Mutating an antibody against a Lactonifactor helix-turn-helix protein

A lysine projects from one helix of the target, a Cro/C1-type HTH DNA-binding domain-containing protein from Lactonifactor, placing a positive charge beside a leucine and a short loop. The binder is an antibody Fv, numbered sequentially along each chain. Every structure and binding outcome here is computed from a model of the interface, not measured.

Target sequence: MINPSAQELLHFFKYTMKLQGLSAVDTAALMGIEPQALCRLLSDTSLTFQQAVCIASALNCQIQVEDKREGGEKEFTCKSYSPFSK

Starting antibody: VH: QVQLQESGPGLVKPSETLSLTCTVSGGSINTEYVNSTWIRQSPGKGLEWIGHITYEEETYYNPSLKSRLTISIDTSKTQFSLKLSSVTAADTAIYYCVRNDPIDHRAIWGQGTMVTVSS VL: DIQMTQSPSSLSASVGDRVTITCQASQDIGDDLNWYQQKPGKAPKLLIYDADKLQTGVPSRFSGSGSGTDFTFTISSLQPEDIATYFCQHPSLFSPAFGGGTKVEIK

Folding the sequences together gives this model.
């Protein structure tokens, strides 16, 4: 059995930062943390779920959990920090 | 292929407003994640970021220019514009428009237009 | 604001020489650092992105290294067509910045 790793999530975060034109410094500022702290999180496959939600929120992304049972159209959006204002 | 062309007067008098337009051909200007950027280069010096406008029309300006600067977009004409008020000789430069497309790690640059501020 | 300090401002070298250019950021920018080449009368061309990644179609004699605040650009064997000004650049939505440039000439 093969499961997605934190490496895939961190790769998505880095990719999304590049798409949005956000440097690591920019993203750290949105999260209210030091740039060095974000750089460690982005290279560390043992980040906590709370840290993942905070990064996602800074990138205007949501983490969702979907119930895959039959009729599985139910989904739950994990509570997140408010995204950027447009 | 996407191409950019700067247009506007090459000579501007001190205290007046510098106005430039960048025309984008071969693509749209509101493509997702693509940013429209103005950069200038003084003769014999390095590059200076002026500002950009995002595909969502949010603007970000160089703080040293912000009080005199407006960047705008016209999606129907596939153009974005620069207005810099109260110019001085220090604003004499080659002005480039740039399309930043993050997917190919590409910035597509216009050819540049020389703007001279002189009385 | 992020400031990029680039050195040297100019250099002369012979064909075949190893050329090294440095940039220092005013704060830790991770690997968010690009290198551009600008030939006279032309717009800059991207050579290196993310500090050390070679852009498609760029000869392998060009390379970059570093992270944090200190970055290095290297031409392993200078060719006549490499006469240009080279710039480092910090890409950013909020505070992009360019180094002052390094003019490379053949002596």
């Amino acid at each position: 059995m093969i499961n997605p790793s934190a490496q895939e999530l961190l790769h998505f975060f880095k990719y999304t930062m590049k798409l949005q034109g956000l440097s690591a410094v920019d993203t750290a500022a949105l999260m209210g943390i030091e740039p060095q702290a974000l750089c460690r999180l982005l290279s560390d496959t043992s980040l906590t779920f709370q840290q993942a939600v905070c990064i996602a929120s800074a990138l205007n992304c949501q983490i969702q959990v979907e119930d895959k049972r039959e009729g599985g159209e139910k989904e739950f959006t994990c509570k997140s920090y408010s995204p950027f204002s447009k | 292929q996407v191409q950019l062309q700067e247009s506007g007067p090459g000579l501007v008098k001190p205290s007046e407003t510098l106005s430039l337009t960048c025309t984008v051909s071969g693509g749209s200007i509101n493509t997702e994640y693509v940013n429209s950027t103005w950069i200038r280069q003084s003769p014999g010096k390095g590059l200076e970021w002026i500002g950009h406008i995002t595909y969502e029309e949010e603007t970000y300006y160089n703080p040293s220019l912000k009080s005199r600067l407006t960047i705008s977009i016209d999606t129907s004409k596939t153009q974005f514009s620069l207005k810099l008020s109260s110019v001085t000789a220090a604003d004499t430069a080659i002005y480039y428009c740039v399309r930043n497309d993050p997917i190919d790690h590409r910035a597509i640059w216009g050819q540049g237009t020389m703007v001279t501020v002189s009385s | 604001d992020i400031q990029m300090t680039q050195s040297p401002s100019s250099l002369s070298a012979s064909v075949g020489d190893r050329v090294t250019i440095t940039c220092q950021a005013s704060q830790d920018i991770g690997d968010d650092l690009n290198w551009y080449q600008q030939k006279p009368g032309k717009a800059p061309k991207l050579l290196i992105y993310d500090a050390d990644k070679l852009q498609t179609g760029v000869p392998s004699r060009f390379s970059g290294s570093g992270s944090g605040t200190d970055f290095t650009f290297t031409i392993s064997s200078l060719q006549p067509e490499d006469i240009a000004t080279y710039f480092c650049q910090h890409p950013s939505l909020f505070s992009p910045a360019f180094g002052g440039g390094t003019k490379v000439e053949i002596k």

At the start, this lysine, target Lys18, pairs with two light-chain aspartates, while the heavy chain gathers around target Leu19. Each candidate is built on and compared with the parent sequence, meaning the best design so far.

The first candidate combines light-chain Asp32Ser, Leu93Arg and Phe94Trp. Asp32 forms a salt bridge with target Lys18 and contacts target Ser23 and Ala24. Leu93 makes backbone hydrogen bonds to target Gly21 and Asp26, and Phe94 lies against target Leu22, Asp26 and Leu30. With these mutations, predicted binding appears greatly diminished. The model cannot place the antibody reliably, so the lost charge and added bulk are only suspects.

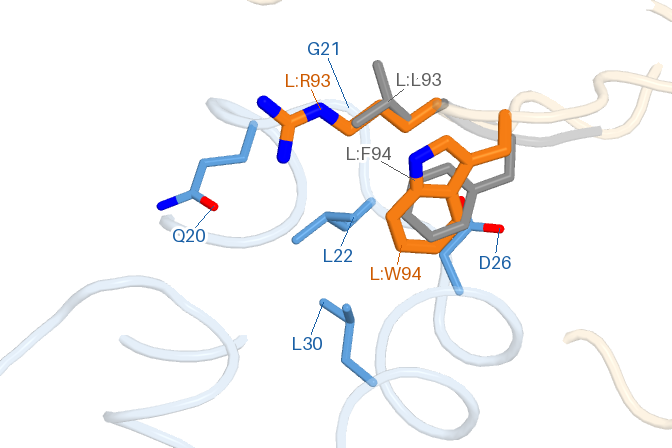
Light-chain Leu93Arg and Phe94Trp near target Leu22, Asp26 and Leu30, with old side chains gray, new ones orange and target residues blue. These views use one predicted model apiece and draw its polar contacts as dashes; a bond that most other predictions lack is treated as absent in the text.

Heavy-chain Tyr33Asp comes next, with light-chain Leu93Trp. The tyrosine rests on target Leu19 and the leucine on target Leu22. In the modelled complex, the pair is strongly affinity-reducing. No dependable binding geometry emerges to show which mutation is responsible.

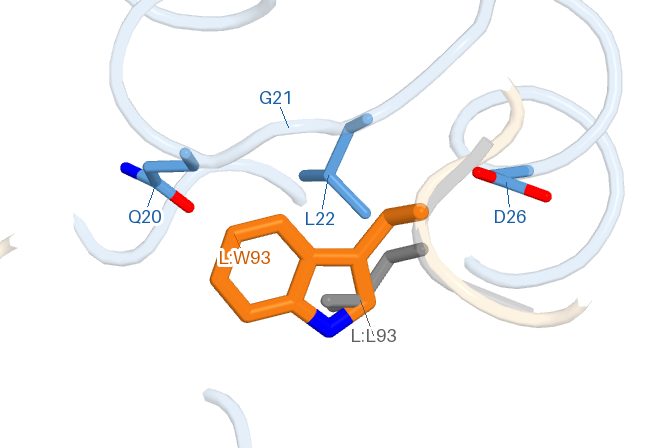
Light-chain Leu93Trp, overlaid on the earlier design's pose, beside target Gly21, Leu22 and Asp26.

Light-chain Leu93Lys changes only that CDR-L3 leucine, which sits among target Gly21, Leu22 and Asp26. This variant is a keeper, predicted to bind better, and becomes the parent sequence. Lysine retains both backbone hydrogen bonds and the packing against target Leu22, so the contacts alone do not explain the gain.

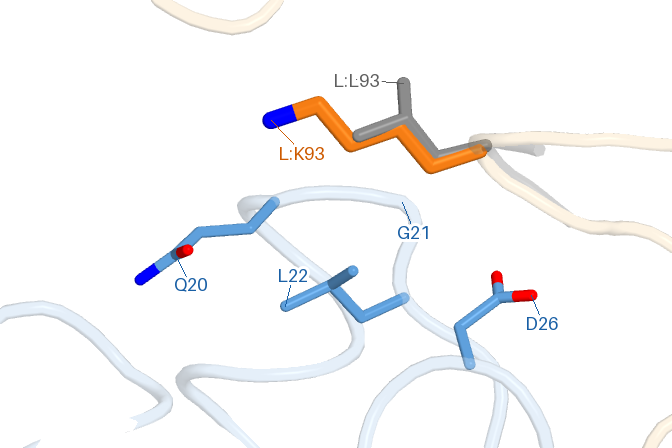
Light-chain Leu93Lys beside target Gly21, Leu22 and Asp26.

Heavy-chain Pro102Phe is paired with light-chain Gly30Phe. The CDR-H3 proline touches target Leu19, while the CDR-L1 glycine has no lasting contact. The computed verdict is a gain, and both are carried forward. Heavy-chain Phe102 covers target Leu19 and Gly21, light-chain Phe30 reaches target Ala24 and Cys39, and light-chain Asp31 gains a salt bridge to target Lys18. The rings probably bury more nonpolar surface, though neither can be credited alone.

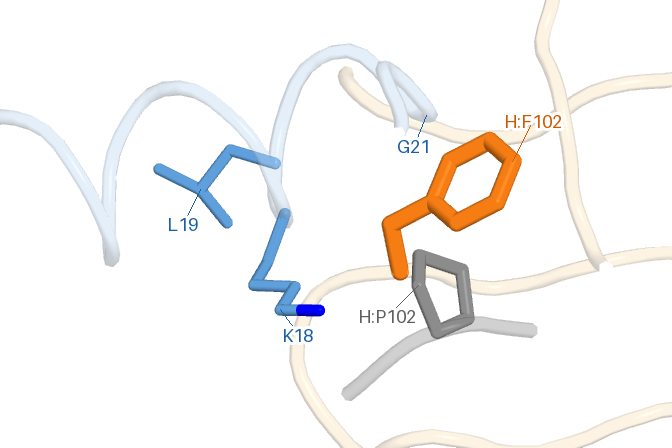
Heavy-chain Pro102Phe near target Lys18, Leu19 and Gly21.

Light-chain Asp31Pro and Asp50Phe replace two aspartates that each pair with target Lys18. In their presence, modelled binding appears much weaker. The antibody finds no convincing placement, plausibly because the lysine loses two acidic partners, although proline may also distort CDR-L1.

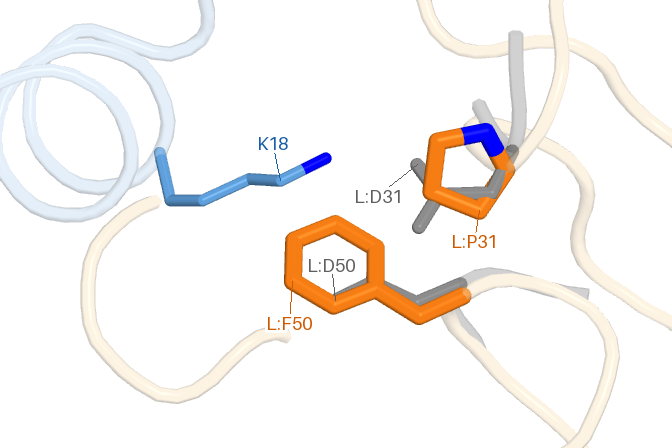
Light-chain Asp31Pro and Asp50Phe, overlaid on the earlier design's pose, around target Lys18.

The next candidate carries light-chain Phe30Leu and Lys93Arg. Phe30 contacts target Ala24 and Cys39, and Lys93 contacts target Gly21, Leu22 and Asp26. The combination is predicted to reduce affinity. Those contacts all survive, and arginine even adds a hydrogen bond to the backbone of target Gln20. Leucine may cover less surface, or arginine may fit less comfortably, but the contacts do not settle it.

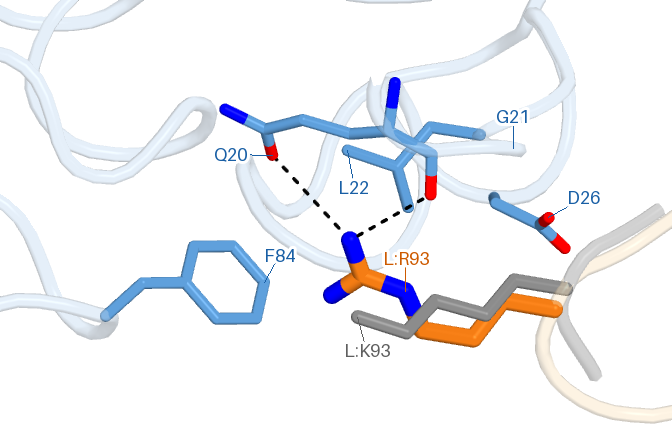
Light-chain Lys93Arg with target Gln20, Gly21, Leu22 and Asp26.

Heavy-chain Tyr55His joins light-chain Asp50Tyr and Pro91Asn. Tyr55 has no persistent partner, Asp50 pairs with target Lys18, and Pro91 grazes target Ser23. This variant is dropped, as it is expected to bind far worse. Its placement is uncertain, but removing a salt bridge to the lysine is a plausible contributor.

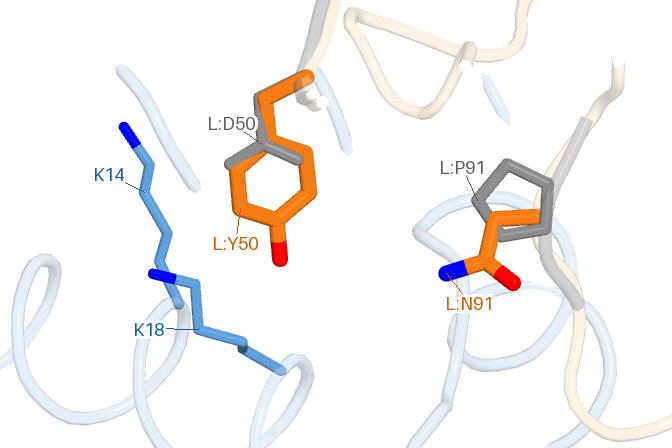
Light-chain Asp50Tyr and Pro91Asn with target Lys14 and Lys18.

Light-chain Phe94Tyr adds a hydroxyl to the ring lying against target Leu22, Asp26 and Leu30. The predicted verdict is a loss. Tyrosine keeps the first two contacts but loses target Leu30, suggesting that a polar tip suits this leucine-lined patch poorly.

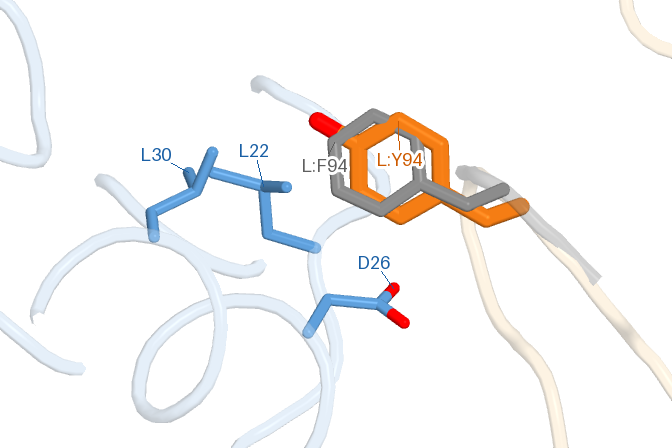
Light-chain Phe94Tyr beside target Leu22, Asp26 and Leu30.

Light-chain Asp28Gly removes a CDR-L1 side chain that only brushes target Val25, Pro35 and Gln36. With glycine there, predicted binding appears essentially unaffected, and the parent sequence stays. Just a faint contact with target Val25 remains, so the aspartate probably contributes little in this setting.

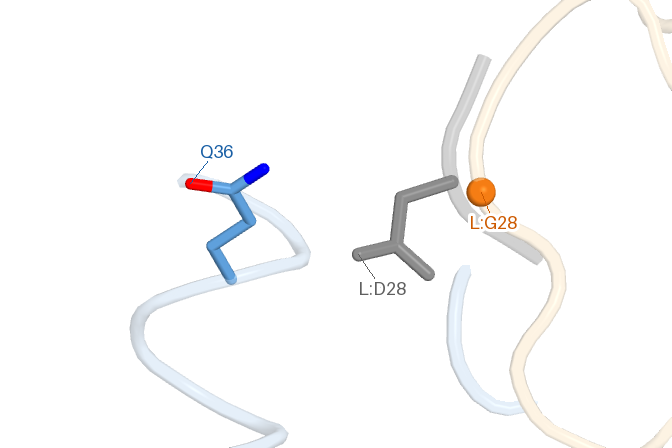
Light-chain Asp28Gly near target Gln36.

Light-chain Asp32Asn alters the residue that pairs with target Lys18, rests on target Ser23 and hydrogen-bonds to the backbone of target Ala24. For the modelled complex, this is an affinity-reducing change. Asparagine preserves everything except the salt bridge. Because the two side chains have nearly the same shape, the comparison points to the negative charge itself.

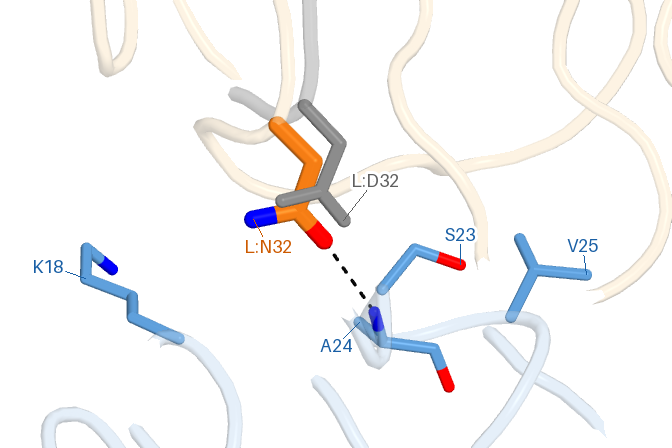
Light-chain Asp32Asn with target Lys18, Ser23 and Ala24.

Heavy-chain Tyr33His is combined with two reversions, heavy-chain Phe102Pro and light-chain Phe30Gly. Both heavy-chain rings touch target Leu19, Phe102 also meets target Gly21, and Phe30 covers target Ala24 and Cys39. The variant is discarded, with much poorer predicted binding. Histidine and proline still reach target Leu19, but proline misses target Gly21 and glycine merely skims target Cys39. Light-chain Asp31 also loses its salt bridge, and light-chain Phe94 leaves target Leu30, so the large rings may support their neighbors too.

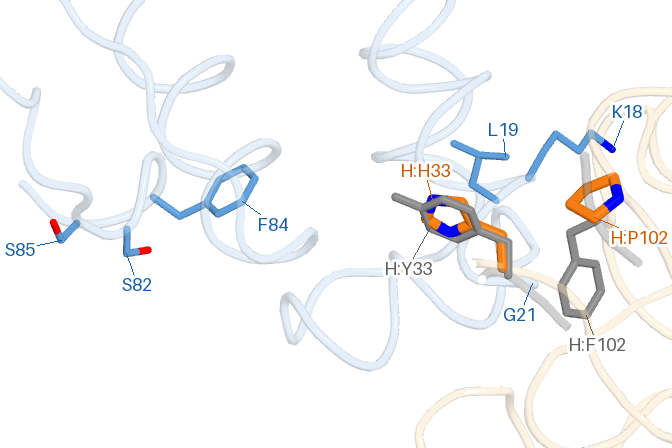
Heavy-chain Phe102Pro and Tyr33His near target Lys18, Leu19 and Gly21.

Heavy-chain Asn35Phe and Ile103Glu arrive with light-chain Ile29Leu. In the parent sequence, Asn35 has no stable contact, Ile103 grazes target Leu19, and Ile29 grazes target Val25. The computed verdict is a gain, and all three enter the parent sequence. Heavy-chain Phe35 now meets target Gly21, and heavy-chain Glu103 leans on target Leu19, presumably through its methylene groups. In the light chain, Leu29 stays marginal, but Phe30 extends to target Lys14 and Leu42, and Asp28 reaches target Cys39. A closer overall fit is a likely reason, with no single mutation isolated.

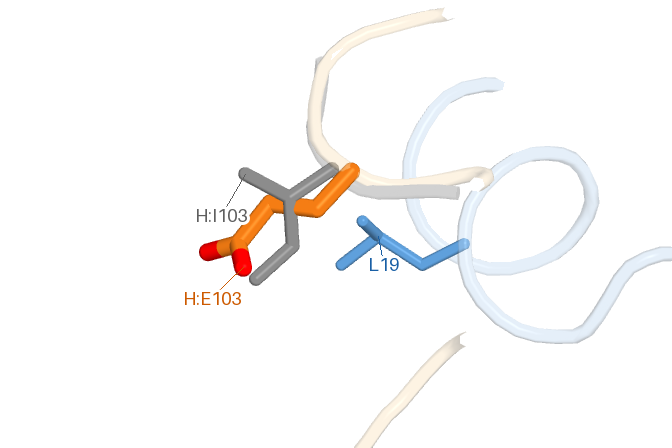
Heavy-chain Ile103Glu beside target Leu19.

Heavy-chain Tyr33Met exchanges the CDR-H1 ring on target Leu19 for a flexible side chain. In its presence, predicted binding appears diminished. Methionine hardly reaches the leucine, and light-chain Asp50 loses its packing against target Lys18. Hydrophobicity alone seems unable to replace the broad face of tyrosine.

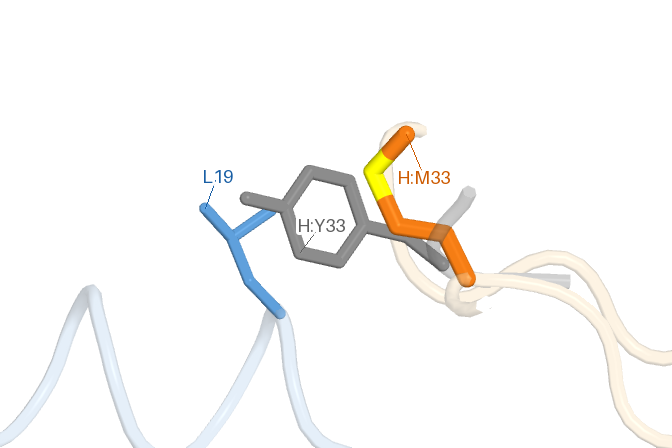
Heavy-chain Tyr33Met beside target Leu19.

Heavy-chain Tyr33Asp is now paired with light-chain Pro91Met. The tyrosine lies on target Leu19, and the proline brushes target Ser23. The model rates this change as strongly affinity-reducing. Both new residues make only glancing contacts. Heavy-chain Phe35 and Phe102 lose target Gly21 and Leu19 respectively, and light-chain Asp50 no longer presses against target Lys18. A short, charged residue probably unsettles the aromatic cluster, though methionine may share the blame.

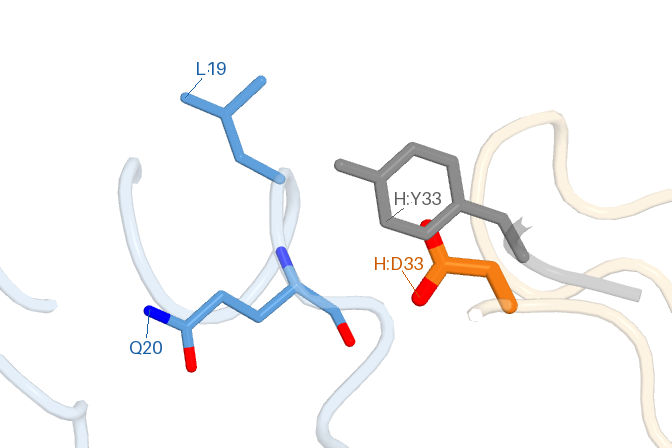
Heavy-chain Tyr33Asp near target Leu19 and Gln20, with the old binder overlaid on the new pose.

Light-chain Ile29Leu having been kept, another candidate tries light-chain Leu29Val, Phe30Met and Asp31Leu. Leu29 skims target Val25, Phe30 spans target Lys14, Ala24, Cys39 and Leu42, and Asp31 pairs with target Lys18. This one is dropped, predicted to bind far worse. Valine sits more firmly on target Val25, but methionine keeps only target Ala24 and Cys39. Light-chain positions 31 and 32 both lose their salt bridges, and light-chain Asp28 and Asp50 lose some packing. These losses likely outweigh the valine contact.

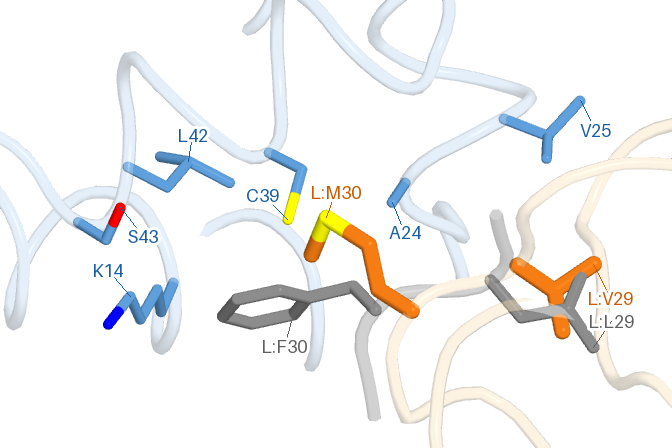
Light-chain Phe30Met and Leu29Val with target Lys14, Ala24, Val25, Cys39 and Leu42.

The best design overall carries heavy-chain Asn35Phe, Pro102Phe and Ile103Glu with light-chain Ile29Leu, Gly30Phe and Leu93Lys. Its interface is modelled with confidence, and it is predicted to bind far better than the starting antibody.

Final antibody: VH: QVQLQESGPGLVKPSETLSLTCTVSGGSINTEYVFSTWIRQSPGKGLEWIGHITYEEETYYNPSLKSRLTISIDTSKTQFSLKLSSVTAADTAIYYCVRNDFEDHRAIWGQGTMVTVSS VL: DIQMTQSPSSLSASVGDRVTITCQASQDLFDDLNWYQQKPGKAPKLLIYDADKLQTGVPSRFSGSGSGTDFTFTISSLQPEDIATYFCQHPSKFSPAFGGGTKVEIK

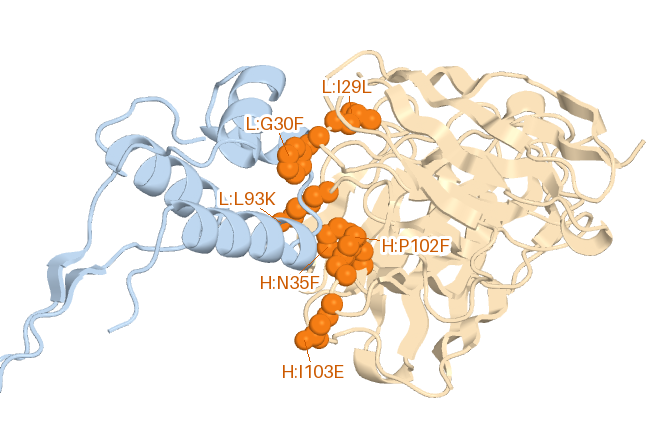
The whole final complex, with the target pale blue, the binder pale orange and side chains that differ from the start as orange spheres.

Against this target, the predictions favor acidic side chains around target Lys18, supplied by light-chain Asp31, Asp32 and Asp50, with the cleanest evidence at Asp32. They also favor aromatic rings over target Leu19 and Gly21, from heavy-chain Tyr33, Phe35 and Phe102, although only the tyrosine is tested alone. In the light chain, phenylalanine is preferred at position 94, against target Leu22 and Leu30, and apparently at position 30, over target Ala24, Cys39 and Leu42. Lysine is favored over leucine at light-chain position 93, whose backbone bonds to target Gly21 and Asp26.

The changes to avoid, by the same predictions, are neutralizing the aspartates around target Lys18, trading the interface rings for smaller or charged side chains, and adding a hydroxyl to light-chain Phe94.